# A nanobody against the sulfur carrier ThiS

The starting design was a 126-residue nanobody modelled against the β-sheet and C-terminal tail of ThiS, a thiamine biosynthesis protein from Chloracidobacterium. All structures and effects on binding described here came from prediction, not from laboratory tests.

Target sequence: MEITINGEKRALPGHLTLAELLAELGLTDLRRVAVERNGALAPRDQWGKLQLADGDQLEIVHFVGGG

Starting nanobody: EVQLVESGGGLVQAGDSLRLSCTASGRTSRIFFTAWFRQAPGKEREFVSVINPVSGFTDYADSVRGRFSISADSAKNTVYLQMNSLKPEDTAVYYCAVISKARRDVDYGEESFDHWGQGTQVTVSS

The predicted pose of the binder on its target:
């Protein structure tokens, strides 16, 4: 499937949750991450259940400070 | 556009507590992080605390850790800063700021924050 992450298209395997995508992006401390999916903030407790679909538009922000 | 209004500032004695509020209005549908900064007279504005209200992530500057607590009430679009055991060196204008534009990596720098409130004065007398 193809999705858009922060305005850039990306090809992904066809069976992936939002949580799995974040792990693939190397985002391991998920408390520091905020995600908007298709214009709505994605609730943190739904990330493990939320199946990504072709054409999804994600905005991902990762807070990297404190180092 | 998002607008941020701080309130709750005032004059207190050392050792007192004070709670600041930051209420967001306007286009509030996309606030990823909310932070407090402060600026003492003659000094640069410095980071105080940050919250991700969706995940519960919080962080604090070392100078306030253990004394200040940040929290959110998403139903009211409001973030609070509970300031306990206040010291004269906490005297400053306190600003809230938000990250509402998506950038992959953001940090504690002022440049990460794209909307700012007008500030509320906190004065702690000895």
């Amino acid at each position: 499937m193809e999705i858009t992450i922060n305005g850039e298209k990306r090809a992904l395997p066809g069976h992936l949750t939002l949580a799995e995508l974040l792990a693939e992006l190397g985002l391991t401390d998920l408390r520091r991450v905020a995600v908007e999916r298709n214009g709505a903030l994605a609730p943190r407790d739904q990330w493990g259940k939320l199946q990504l679909a072709d054409g999804d538009q994600l905005e991902i922000v990762h807070f990297v400070g404190g180092g | 556009e998002v607008q941020l209004v701080e309130s709750g500032g005032g004059l207190v004695q050392a050792g007192d507590s004070l709670r600041l509020s930051c209420t967001a209005s306007g286009r509030t549908s996309r606030i990823f992080f909310t932070a407090w900064f402060r600026q003492a007279p003659g000094k640069e504005r410095e980071f105080v605390s940050v919250i991700n209200p969706v995940s519960g992530f919080t962080d604090y500057a070392d100078s306030v850790r253990g004394r200040f607590s940040i929290s959110a009430d998403s139903a009211k679009n409001t973030v609070y800063l509970q300031m306990n055991s206040l010291k004269p060196e906490d005297t400053a204008v306190y600003y809230c700021a938000v990250i509402s534009k998506a950038r992959r990596d953001v940090d504690y720098g002022e440049e990460s924050f794209d909307h700012w409130g007008q500030g509320t004065q906190v004065t702690v007398s000895s």

Numbering is sequential along each chain and follows no antibody scheme. All three binding loops met the target. In CDR1, Arg30 formed a salt bridge with target Glu36, while Phe32 and Phe33 lay on the sheet. CDR2 sat against the target loop around Arg31, and CDR3 ran alongside the tail, pairing its backbone with target His62 and Val64.

Each round compared one replacement with the parent sequence, the best design up to that point.

## 1. Arginine in place of Asn52

The variant with arginine in place of Asn52 looked like a step backward in predicted binding. This CDR2 asparagine had hydrogen-bonded to the backbone of target Arg31 and Val33. The variant could not be placed reliably, but arginine was probably too long to reproduce those close-range bonds.

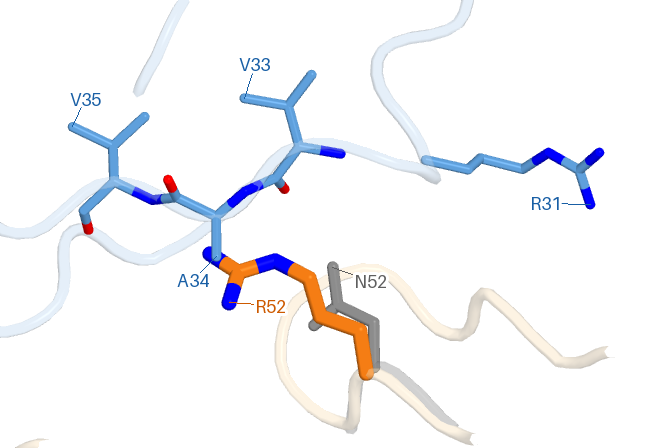
Arginine (orange) in place of Asn52 (gray), laid onto the parent's pose, with target Arg31, Val33, Ala34 and Val35 in blue. The close-ups each come from a single predicted structure, whose polar contacts are dashed; only those that persist from model to model count as bonds in the text.

## 2. Methionine in place of Ile99

According to the model, methionine in place of Ile99 probably impaired recognition of the target. The CDR3 isoleucine had rested against target Phe63, and no dependable pose emerged for the variant. Both side chains are nonpolar, which suggested that isoleucine's branched shape mattered.

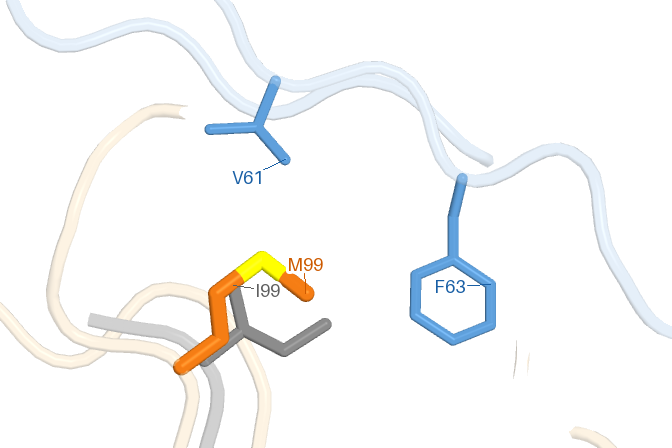
Methionine in place of Ile99, with target Val61 and Phe63.

## 3. Isoleucine in place of Val50

For isoleucine in place of Val50, the finding was that predicted binding held steady. Either residue touched target Phe63 from CDR2, although binder Ile99 lost its contact with that ring in the variant. The extra carbon apparently brought no net gain, and valine was retained.

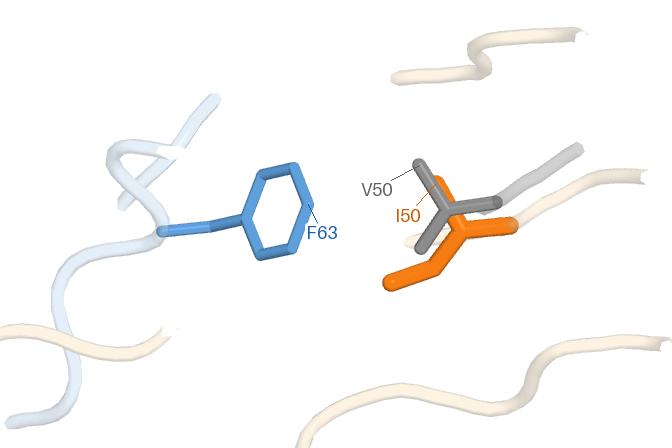
Isoleucine in place of Val50, with target Phe63.

## 4. Asparagine in place of Phe33

With asparagine in place of Phe33, the modelled interaction was undermined. The CDR1 ring had spanned target Arg32, Val61 and Phe63. A small polar amide would be a poor cover for that largely nonpolar surface, though the variant's pose was too uncertain to confirm this.

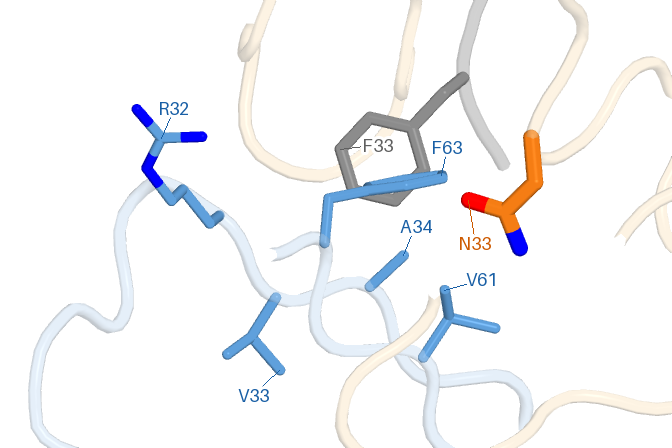
Asparagine in place of Phe33, with target Arg32, Val61 and Phe63.

## 5. Threonine in place of Arg104

Threonine in place of Arg104 appeared to be a setback for computed binding. The CDR3 arginine had hydrogen-bonded to the backbone of target Leu25 and paired its own backbone with target His62. The variant had no trustworthy pose; the shorter threonine may have lost the first bond and unsettled the second.

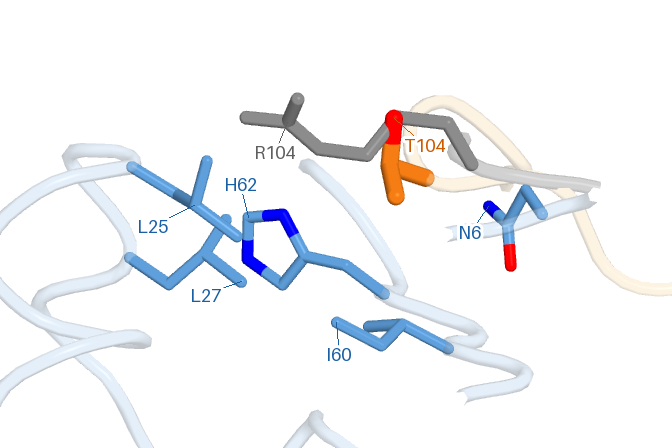
Threonine in place of Arg104, with target Leu25, Ile60 and His62.

## 6. Lysine in place of Asn52

The model indicated that lysine in place of Asn52 probably weakened recognition. No reliable arrangement showed what became of the bonds to target Arg31 and Val33. Together with the arginine result, this suggested that a long cation was ill suited to a site so near the target's backbone and its Arg31 and Arg32.

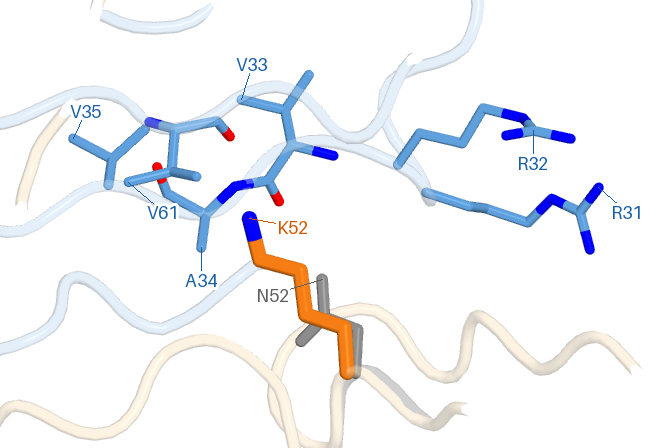
Lysine in place of Asn52, laid onto the parent's pose, with target Arg31, Arg32 and Val33.

## 7. Threonine in place of Ser55

The result for threonine in place of Ser55 was that predicted binding improved. Like serine, it lay against target Arg31 and hydrogen-bonded to that residue's backbone, while nearby binder Phe57 lost contact with target Phe63. The contacts did not explain the gain, but the added methyl group may have steadied the hydroxyl in its bonding position. This CDR2 variant became the parent sequence.

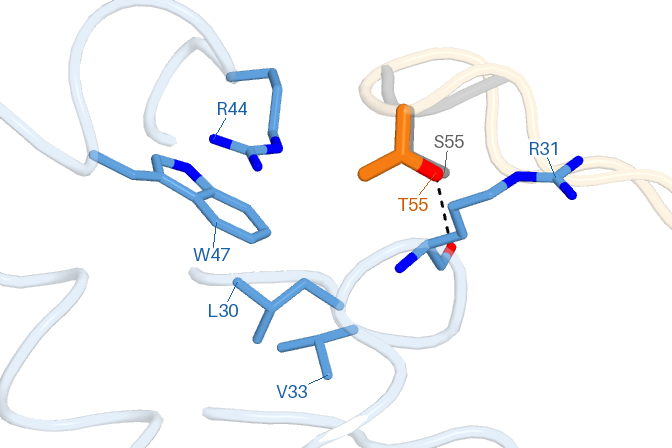
Threonine in place of Ser55, with target Arg31, Arg44 and Trp47.

## 8. Lysine in place of Val106

Owing to lysine in place of Val106, the computed interaction was weakened. Lysine kept this CDR3 position's contacts with target Val61 and Phe63 and its backbone bonds to His62 and Val64. Binder Arg104, however, lost its backbone bond to target His62. Compact, β-branched valine favors an extended backbone and perhaps suited this pairing better.

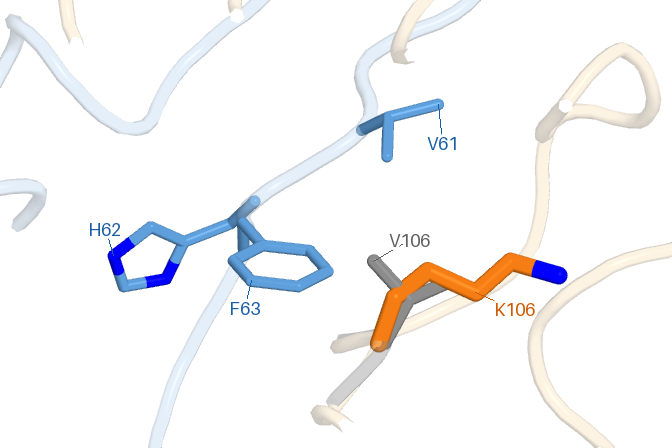
Lysine in place of Val106, with target Val61, His62 and Phe63.

## 9. Tryptophan in place of Phe57

The variant with tryptophan in place of Phe57 looked like a large improvement in predicted binding. The bigger CDR2 ring stayed against target Arg31 and Arg32 and also reached Phe63. An electron-rich indole is a good partner for arginine, and its wider coverage plausibly outweighed a lost hydrogen bond between binder Asp105 and target His62. Trp57 joined Thr55 in the parent sequence.

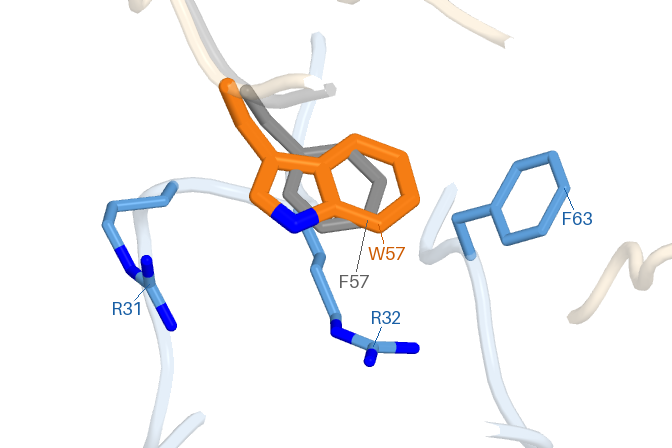
Tryptophan in place of Phe57, with target Arg31, Arg32 and Phe63.

## 10. Leucine in place of Phe32

By the model's account, leucine in place of Phe32 probably impaired recognition severely. The CDR1 ring had covered target Ala34, Glu36, Leu41 and Val61, whereas leucine reached only Ala34 and Val61. Binder Val54 picked up a contact with target Leu41, but this apparently could not make up for the broad aromatic face.

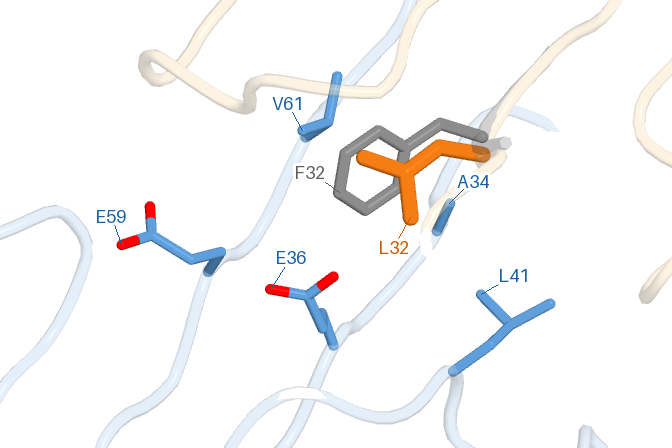
Leucine in place of Phe32, with target Ala34, Glu36, Leu41 and Val61.

## 11. Glutamate in place of Ile31

For glutamate in place of Ile31, the conclusion was that expected binding deteriorated. Both residues only grazed target Leu41, so direct contacts offered no explanation. The new charge may have disturbed CDR1 or been unwelcome in a loop facing target Glu36.

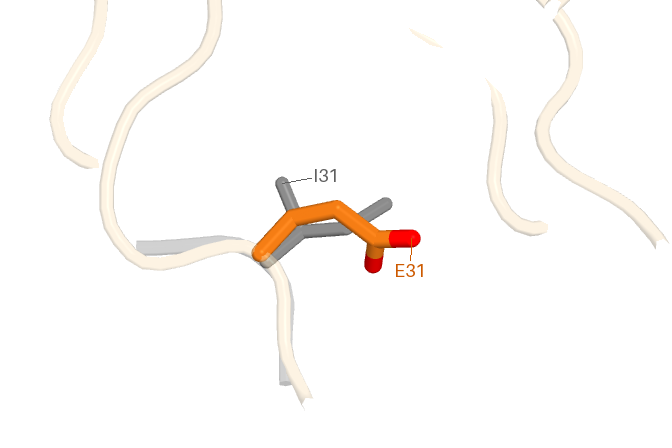
Glutamate in place of Ile31, with no target residue near enough to be drawn.

## 12. Methionine in place of Ala102

With methionine in place of Ala102, the predicted interaction suffered. Each residue lay against target Glu59, so the longer CDR3 side chain found no new partner. The cause was unclear, although a flexible nonpolar chain has little to offer a carboxylate.

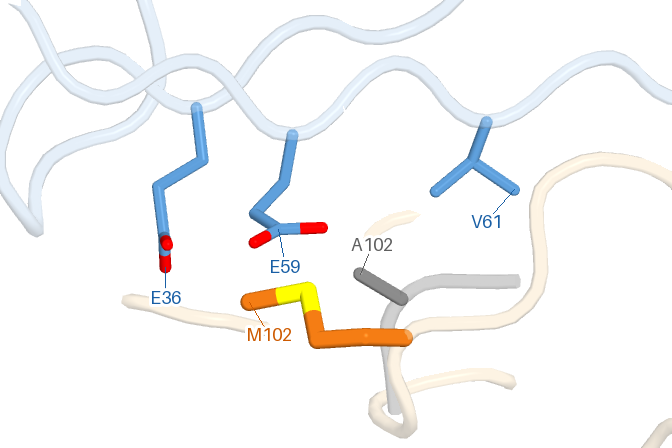
Methionine in place of Ala102, with target Glu36, Glu59 and Val61.

## 13. Isoleucine in place of Thr55

Isoleucine in place of Thr55 looked like a long step backward in modelled binding. By now the threonine touched target Arg44 as well as Arg31. Isoleucine kept both contacts and added target Trp47, but lost the hydrogen bond to the Arg31 backbone. Since both residues are β-branched, the hydroxyl shared by serine and threonine seemed to matter more than added nonpolar surface.

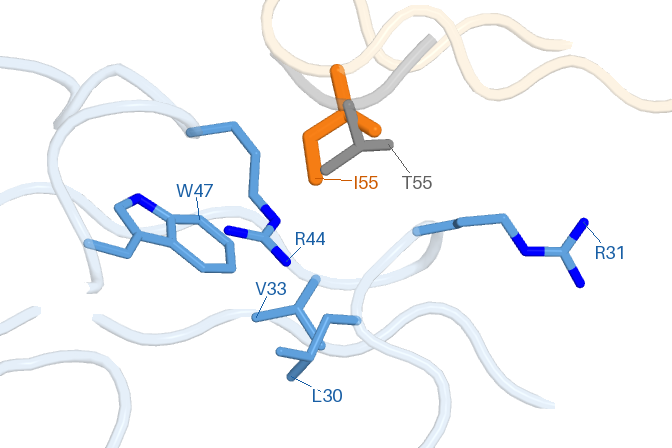
Isoleucine in place of Thr55, with target Arg31, Arg44 and Trp47.

## 14. Isoleucine in place of Asp107

In the model, isoleucine in place of Asp107 probably did great harm to recognition. It preserved this CDR3 position's contact with target Val64 and added His62. Elsewhere, binder Phe33, Val106 and Tyr108 lost touch with target Ala34, Val61 and Gly66, respectively, suggesting that a local gain had disturbed the wider fit.

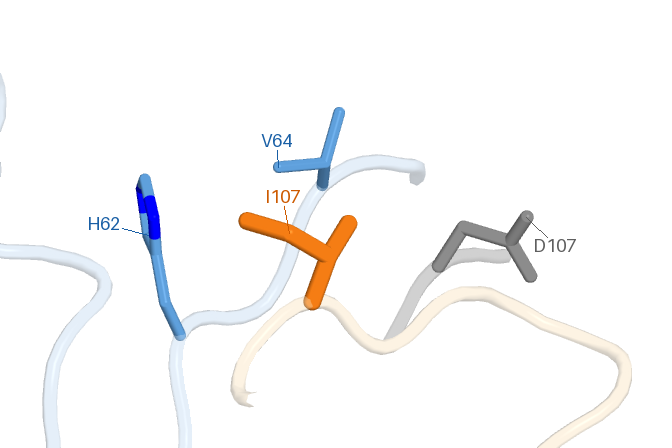
Isoleucine in place of Asp107, with the parent laid onto the variant's pose beside target His62 and Val64.

## 15. Phenylalanine in place of Tyr108

The outcome for phenylalanine in place of Tyr108 was that computed binding declined. The CDR3 ring still lay along target Phe63, Gly65 and Gly66, and now reached Gly67. These contacts did not account for the decline; the tyrosine hydroxyl may have better suited the exposed backbone of the glycine tail.

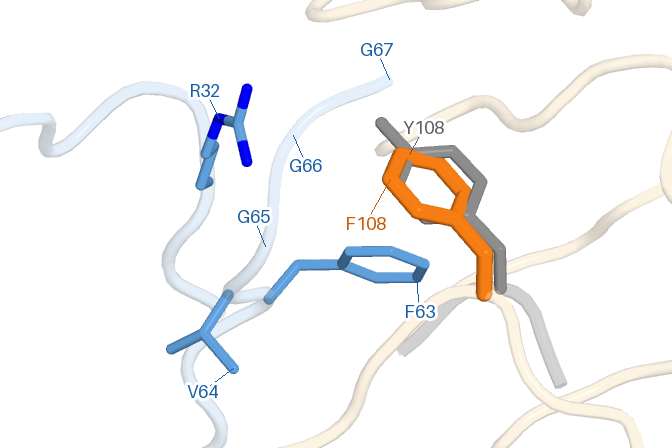
Phenylalanine in place of Tyr108, with target Arg32 and Phe63 through Gly67.

## 16. Leucine in place of Val106

Because of leucine in place of Val106, the modelled interaction was badly undermined. Leucine retained valine's contacts and backbone bonds along target Val61 to Val64, but binder Arg104 again lost its bond to target His62. Leucine is uncharged, so size or branching was a likelier common cause than lysine's charge.

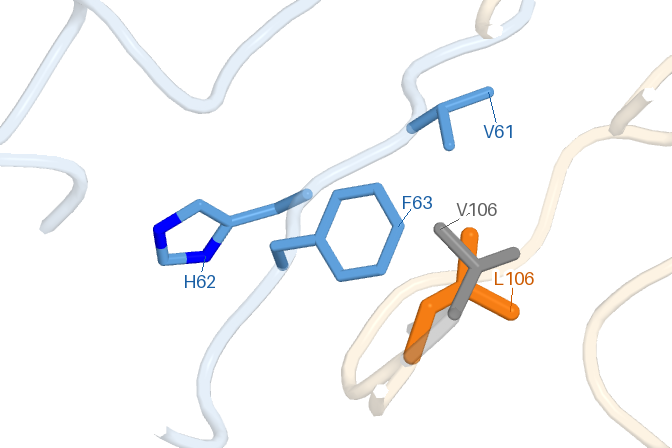
Leucine in place of Val106, with target Val61, His62 and Phe63.

## 17. Asparagine in place of Phe33

Asparagine in place of Phe33, now alongside Thr55 and Trp57, appeared to be a major setback for predicted binding. In this parent sequence the ring touched target Arg32, Ala34, Val61 and Phe63, and without it the nanobody again could not be positioned with any certainty. The altered CDR2 seemingly could not compensate.

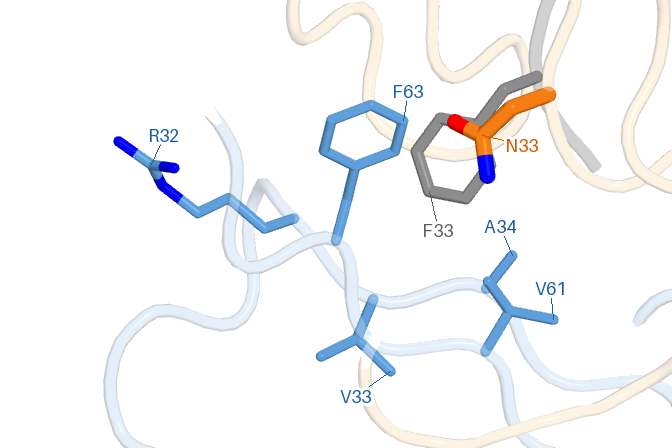
Asparagine in place of Phe33, with target Arg32, Ala34, Val61 and Phe63.

## 18. Methionine in place of Val106

According to the model, methionine in place of Val106 probably impaired recognition greatly. It kept the contacts with target Val61 and Phe63 and the backbone bonds to His62 and Val64, and nothing was lost elsewhere. The broken bond from binder Arg104 therefore could not explain every result at this position. Lysine, leucine and methionine are all longer than valine and lack its β-branch, which pointed to shape.

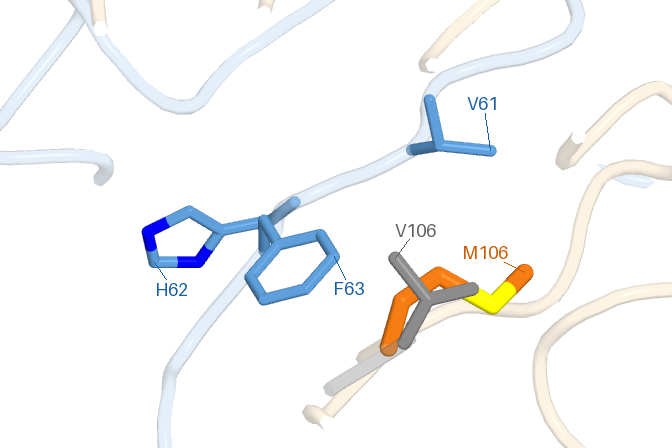
Methionine in place of Val106, with target Val61, His62 and Phe63.

## The resulting design and what ThiS asks of a binder

The best design came from round 9 and carried threonine in place of Ser55 and tryptophan in place of Phe57. Its predicted binding was far better than that of the starting nanobody, although confidence in the modelled interface was only moderate.

Final nanobody: EVQLVESGGGLVQAGDSLRLSCTASGRTSRIFFTAWFRQAPGKEREFVSVINPVTGWTDYADSVRGRFSISADSAKNTVYLQMNSLKPEDTAVYYCAVISKARRDVDYGEESFDHWGQGTQVTVSS

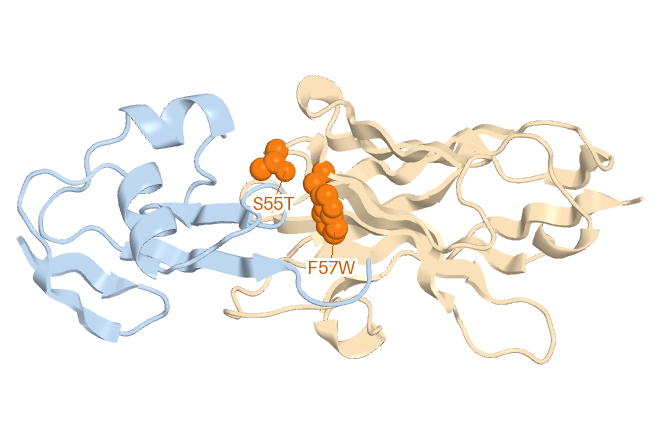
The final complex, with the target in pale blue, the binder in pale orange, and the Thr55 and Trp57 side chains as orange spheres.

The predictions favored a nonpolar enclosure for target Phe63, built from binder Phe33, Val50, Trp57, Ile99, Val106, Tyr108 and Phe113. Aromatic rings were preferred at binder positions 32 and 33, over the sheet, and tyrosine at 108, along the tail. The salt bridge from binder Arg30 to target Glu36 persisted but was never tested.

At the target loop around Arg31, the predictions favored short hydrogen-bonding side chains, asparagine at binder position 52 and threonine at 55, beside a broad tryptophan at 57. Where CDR3 paired with the target backbone, they favored compact valine at 106 and the retention of Ala102, Arg104 and Asp107, even though Arg104 ended up near the like charge of target Arg10.

The replacements to avoid, on this computed evidence, were long cations at binder position 52, loss of the hydroxyl at 55 or 108, smaller nonaromatic residues at 32 or 33, glutamate at 31, methionine at 99 and longer side chains at 106. Touching more of ThiS was not enough in itself: the predictions favored added bulk where it preserved the hydrogen bonds to the target's backbone and suited the neighboring side chains.